A phenylalanine, flanked by an arginine and a tryptophan, marks the site on this target, a UBC core domain-containing protein from Caenorhabditis nigoni. The binder is a helical minibinder of 84 residues. All structures and binding effects here are computed, not measured.

Target: MFDADTSLAKFLNDVECATSIYAFEIVDEEQKELKMMLATGDTTPYAGAVYEVVFRFPESYPFGVPHATFGSPIWNTWVHPVNKQVHFDDSQTWNVVDSLAYVEGLIQKPDMDEFSTFFRVARFWAGVYGHR

Starting binder: MSERDREYLRRLEEIKEGLNELQRAMFGMAIDKVKRALESDRERGVEIARRVIKRLESFIESDEDEELREVARRILEVLREIAA

The starting design has no dependable bound pose and serves as the initial running best. Each variant is built on the running best and compared with it. Mutations always refer to the binder.

With F27→I + R55→Y, the binder is predicted to bind the target less avidly. Helix 2 loses an aromatic ring, while helix 3 trades a positive charge for one. Neither design settles on the target, so contacts cannot explain the drop. Both mutations are discarded.

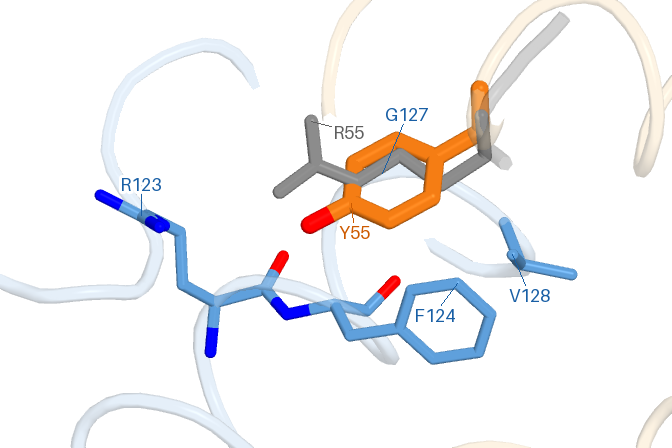
R55→Y near target R123, F124, G127 and V128, with the old side chain gray, the new one orange and target residues blue. Throughout, dashed lines are the polar contacts of just the one model drawn; a bond that most other predictions lack is treated as absent in the text.

The binder is changed by L22→T + E64→D, and what follows for predicted binding is impairment. A helix 2 leucine becomes smaller and more polar, and a loop acid shortens. The pose remains uncertain, leaving no contact to blame, and the starting design stays.

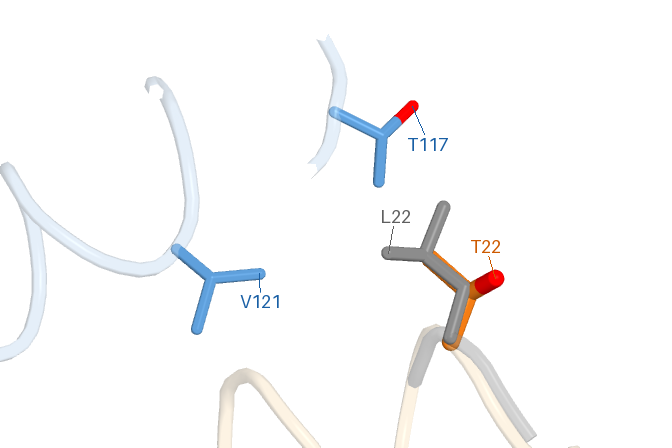
L22→T with target T117 and V121.

The thing to know about A25→L + R55→Q is that it leaves the modelled interaction about where it was. The pair adds hydrophobic bulk to helix 2 and removes a charge from helix 3, but no trustworthy pose emerges. It is not carried forward.

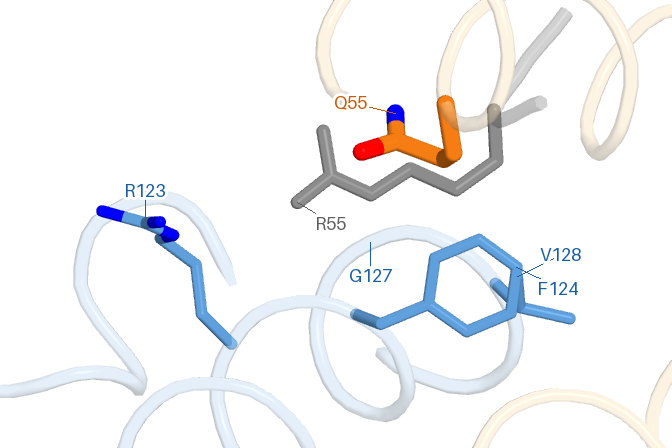
R55→Q with target R123, F124, G127 and V128.

The expected effect of A25→L alone is that binding gets weaker, and it is dropped. There is still no reliable interface to inspect. Comparison with the previous variant hints that Q55 offsets a cost of L25 there.

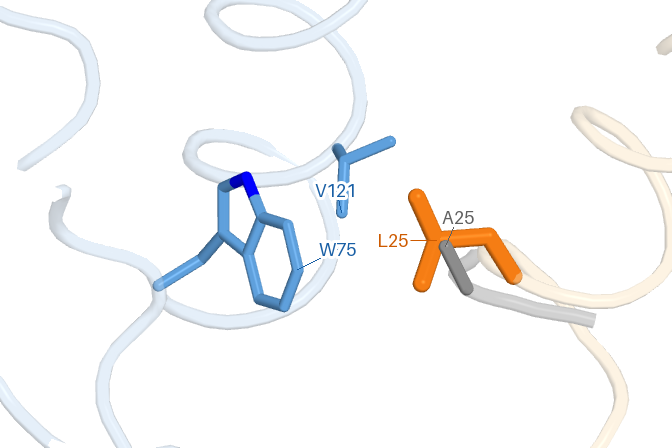
A25→L with target W75 and V121.

The predicted affinity of the S62→E + D63→E variant comes out far ahead of the running best. A defined pose now appears. Binder E62, at the end of helix 3, forms a salt bridge with target R123, and E63, in the following loop, forms one with target R120. Long acidic side chains suit these arginines and plausibly fix the binder's orientation, though their separate shares are unknown. This becomes the running best.

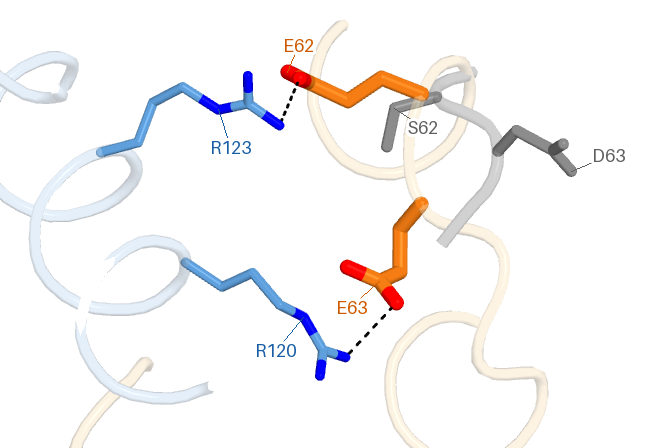
S62→E + D63→E with target R120 and R123.

With M26→S + V52→L, the binder is expected to bind far less avidly. Binder M26 lies against target R120, V121 and F124. Serine keeps only V121 of these, although its backbone hydrogen-bonds to target W125. On helix 3, L52 reaches target F124 and V128, where valine only grazes V128, while binder A25 loses V121 and W125. Lost hydrophobic cover at 26 or crowding at 52 could be responsible. Neither mutation is kept.

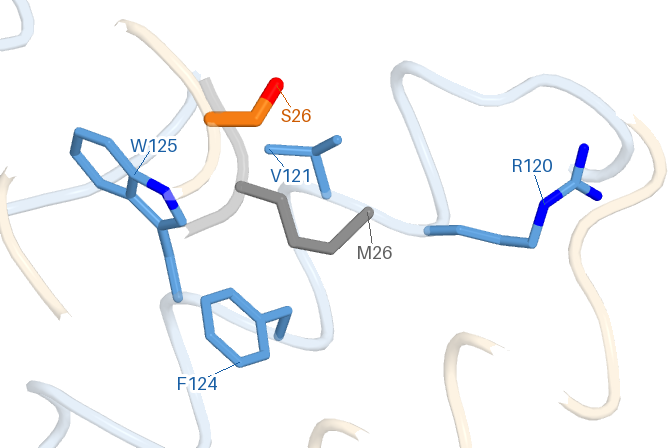
M26→S with target R120, V121, F124 and W125.

The binder is next changed by R55→Q alone, and what follows is a large enhancement in computed binding. Binder R55 rests on target F124, G127 and V128 but holds its positive charge close to target R123. Glutamine keeps that packing without the like charge, so relief of repulsion is the likely explanation. Helix 2 also adjusts: binder M26 gains target W75 and leaves R120, A30 gains F124, and A25 loses V121 and W125. Q55 joins the running best.

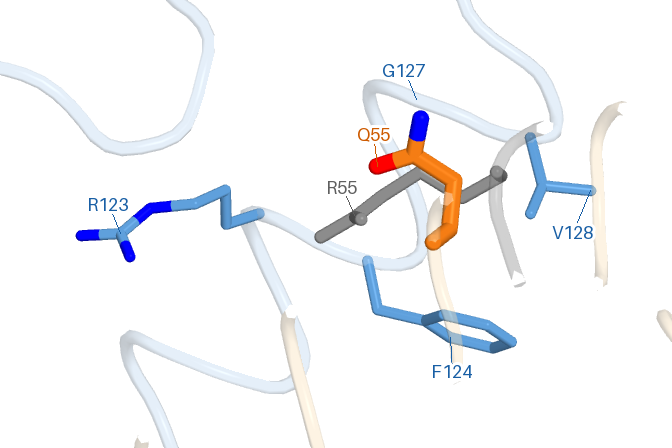
R55→Q with target R123, F124, G127 and V128.

The thing to know about M29→A + L56→F is that it greatly weakens the predicted interaction. Binder M29 spans target P73 and W125. Alanine touches W125 and Y129 but no longer reaches P73, and binder A30 loses its backbone hydrogen bond to Y129. F56 meets target F124, as leucine does. Shorter reach at 29 and excess bulk at 56 are both plausible causes, and the pair is discarded.

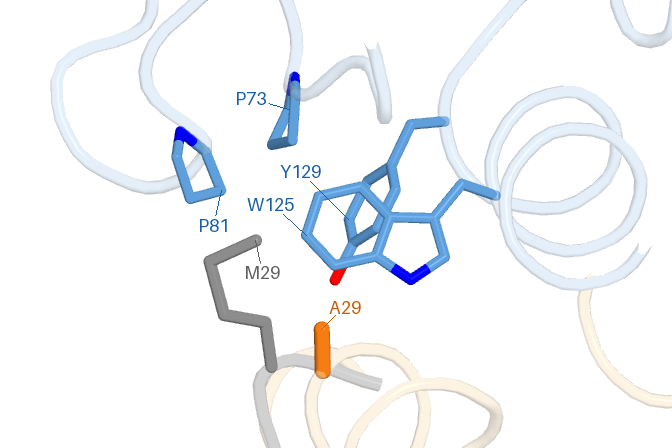
M29→A with target P73, P81, W125 and Y129.

The likely effect of F27→E + E63→K is that binding gets much weaker. In the running best, binder F27 sits against target F124, while E63 hydrogen-bonds to target T117 and pairs with R120. The variant has no dependable pose. An acid beside an aromatic ring and a lysine beside an arginine both look unfavorable, and neither is retained.

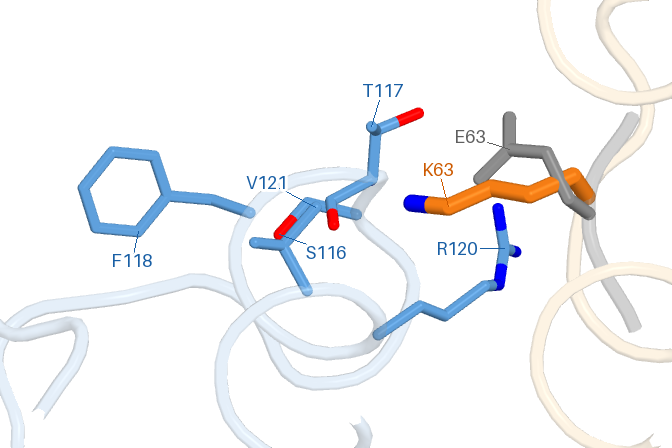
E63→K, with the variant laid onto the earlier design's pose, near target S116, T117, F118, R120 and V121.

The computed affinity of the E63→N variant comes out far behind the running best. This mutation alone is enough to lose the defined pose, and with it the links to target T117 and R120. Asparagine can hydrogen-bond but is shorter and uncharged, which suggests that polarity alone is insufficient here. E63 stays.

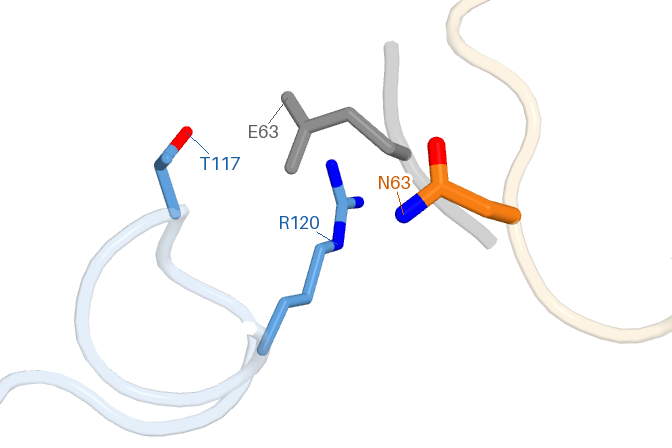
E63→N with target T117 and R120.

With R51→S + F59→M, the binder is predicted to bind less avidly. Binder R51 on helix 3 hydrogen-bonds to the backbone of target V128, a residue that serine merely brushes. Binder F59 covers target R120 and V121, whereas methionine turns to F124. Helix 2 contacts reshuffle too, with M26 losing target W75 and W125. The cost cannot be pinned on either mutation, and both are dropped.

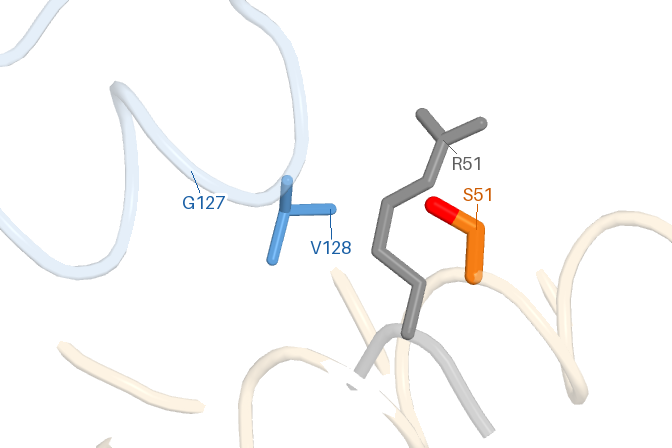
R51→S with target G127 and V128.

The binder is changed by L56→I, and what follows for modelled binding is severe impairment. Both isomers touch target F124. Elsewhere, binder M26 loses target W75, and binder R51 gains a hydrogen bond to the backbone of target G130 but approaches the like charge of R132. Isoleucine branches nearer the backbone and may shift how the helices sit, though the contacts only partly explain so large a loss. L56 stays.

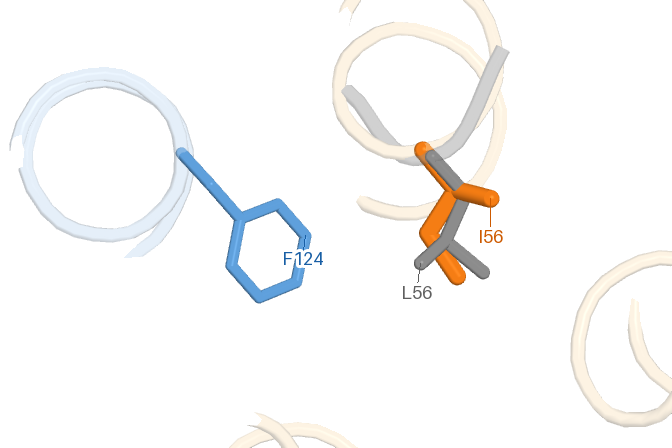
L56→I with target F124.

The thing to know about A25→L + M26→V is that it strengthens the predicted interaction. Binder L25 keeps alanine's contact with target W75 and extends to P81. V26 gives up W75 but retains target V121 and the backbone hydrogen bond to W125, while binder V52 loses F124. The smaller valine may make room for leucine against the target's loop. Since A25→L alone does poorly in the starting design, its value seems to depend on context. Both mutations enter the running best.

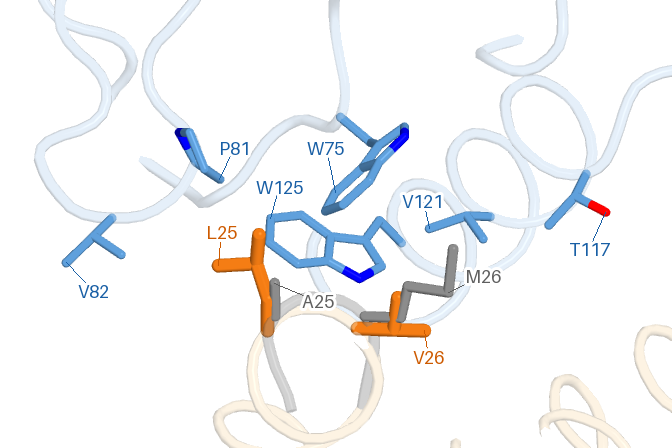
A25→L + M26→V with target W75, P81, V82, T117, V121 and W125.

The expected effect of L22→F + V26→P is that binding gets weaker. Neither leucine nor phenylalanine at 22 holds a lasting contact with the target. P26 keeps target V121 and W125 and adds W75, and binder M29, K33 and V52 also gain contacts, so the interface does not account for the drop. Proline may strain helix 2 by removing a backbone hydrogen-bond donor. The pair is not kept.

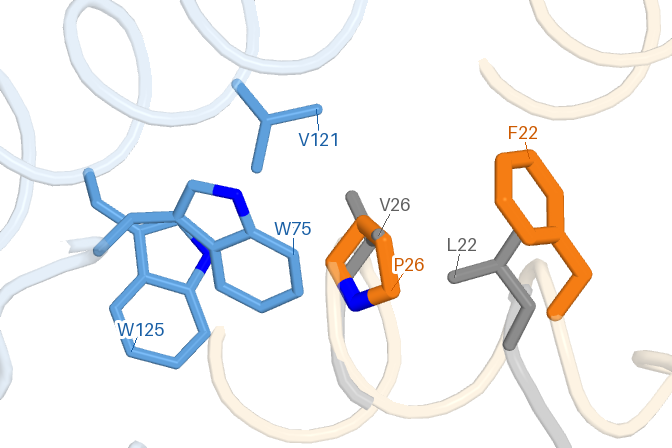
L22→F + V26→P with target W75, V121 and W125.

The predicted affinity of the F27→L variant comes out behind the running best. Leucine still touches target F124, and no other contact changes. The broad aromatic ring presumably fits against F124 better than a branched aliphatic chain does. F27 stays.

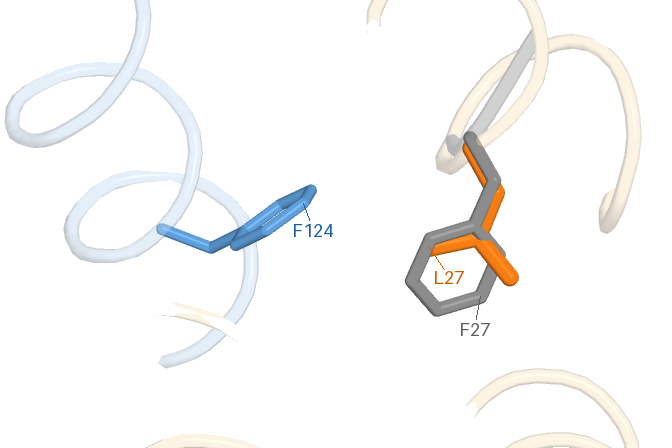
F27→L with target F124.

With F27→L + E63→R, the binder is expected to bind far less avidly. L27 again touches target F124, as binder F59 now does, but R63 makes no stable contact, giving up the hydrogen bond to target T117 and the salt bridge with R120. The loss exceeds that of F27→L alone, which points to an added cost from reversing the charge at 63. The variant is discarded.

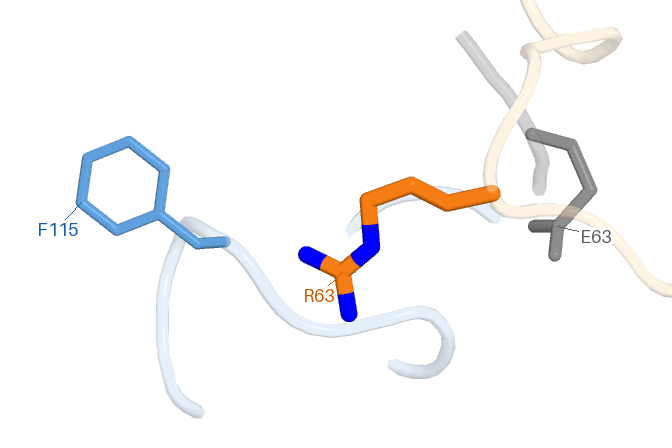
E63→R, with the old binder laid onto the new pose, near target F115.

The binder is changed by R51→I + E63→D, with essentially no net effect on computed binding. I51 loses the hydrogen bond to the backbone of target V128 and only skims G127, V128 and H131. D63 keeps the hydrogen bond to target T117 and still lies against R120, but the salt bridge to R120 now comes from binder E62. The neighboring acid appears to cover for the shorter one, and the hydrogen bond from R51 looks dispensable here. The running best is unchanged.

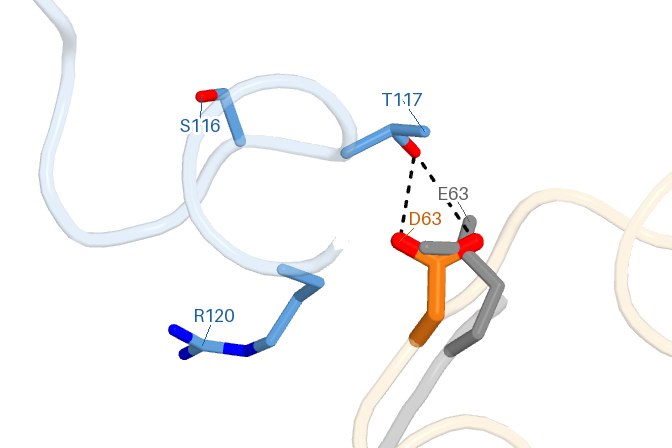
E63→D with target S116, T117 and R120.

The thing to know about L25→R + D65→N is that it leaves the predicted interaction much as it is. Binder R25 lies against target W75 and P81 just as leucine does, probably using the hydrocarbon part of its side chain. Loop position 65 makes only glancing contact with target T117 as either acid or amide. Neither mutation is carried forward.

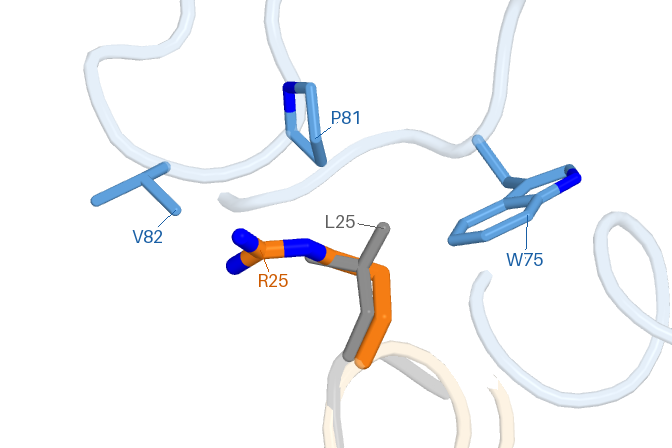
L25→R with target W75, P81 and V82.

The best design overall carries A25→L + M26→V + R55→Q + S62→E + D63→E. It has a confidently modelled interface and is predicted to bind far better than the start.

Final binder: MSERDREYLRRLEEIKEGLNELQRLVFGMAIDKVKRALESDRERGVEIARRVIKQLESFIEEEEDEELREVARRILEVLREIAA

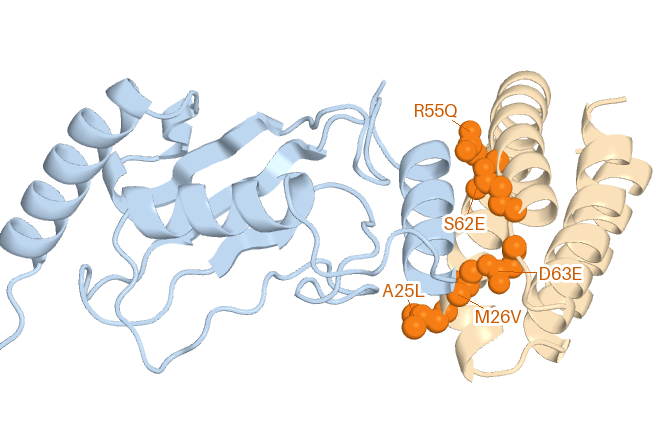
The whole final complex, with the target pale blue, the binder pale orange and side chains that differ from the start as orange spheres.

The predictions favor a binder that surrounds target F124 with closely fitting side chains and meets the nearby arginines with acids. Binder F27, A30, Q55 and L56 carry the contact with F124. An aromatic ring is preferred at 27, leucine over isoleucine at 56, and neutral glutamine over arginine at 55, next to target R123. At the end of helix 3, E62 pairs with R123 and E63 engages target T117 and R120. Aspartate at 63 is tolerated in a variant that retains E62.

Along helix 2, the favored arrangement is a side chain at 25 long enough to reach target W75 and P81, a compact hydrophobic residue at 26 against V121, and methionine at 29 across P73, W125 and Y129. Backbone hydrogen bonds from binder V26 to W125 and from A30 to Y129 accompany this packing. Binder K33 borders Y129, V52 covers V128, and F59 covers R120 and V121, while positions 51 and 65 appear more forgiving.

The clearest things to avoid are asparagine or a positive charge at 63, arginine at 55, isoleucine at 56 and loss of the ring at 27. Serine or proline at 26, alanine at 29 and methionine at 59 also appear in variants with weaker predicted binding, though each comes with another mutation that may share the cost.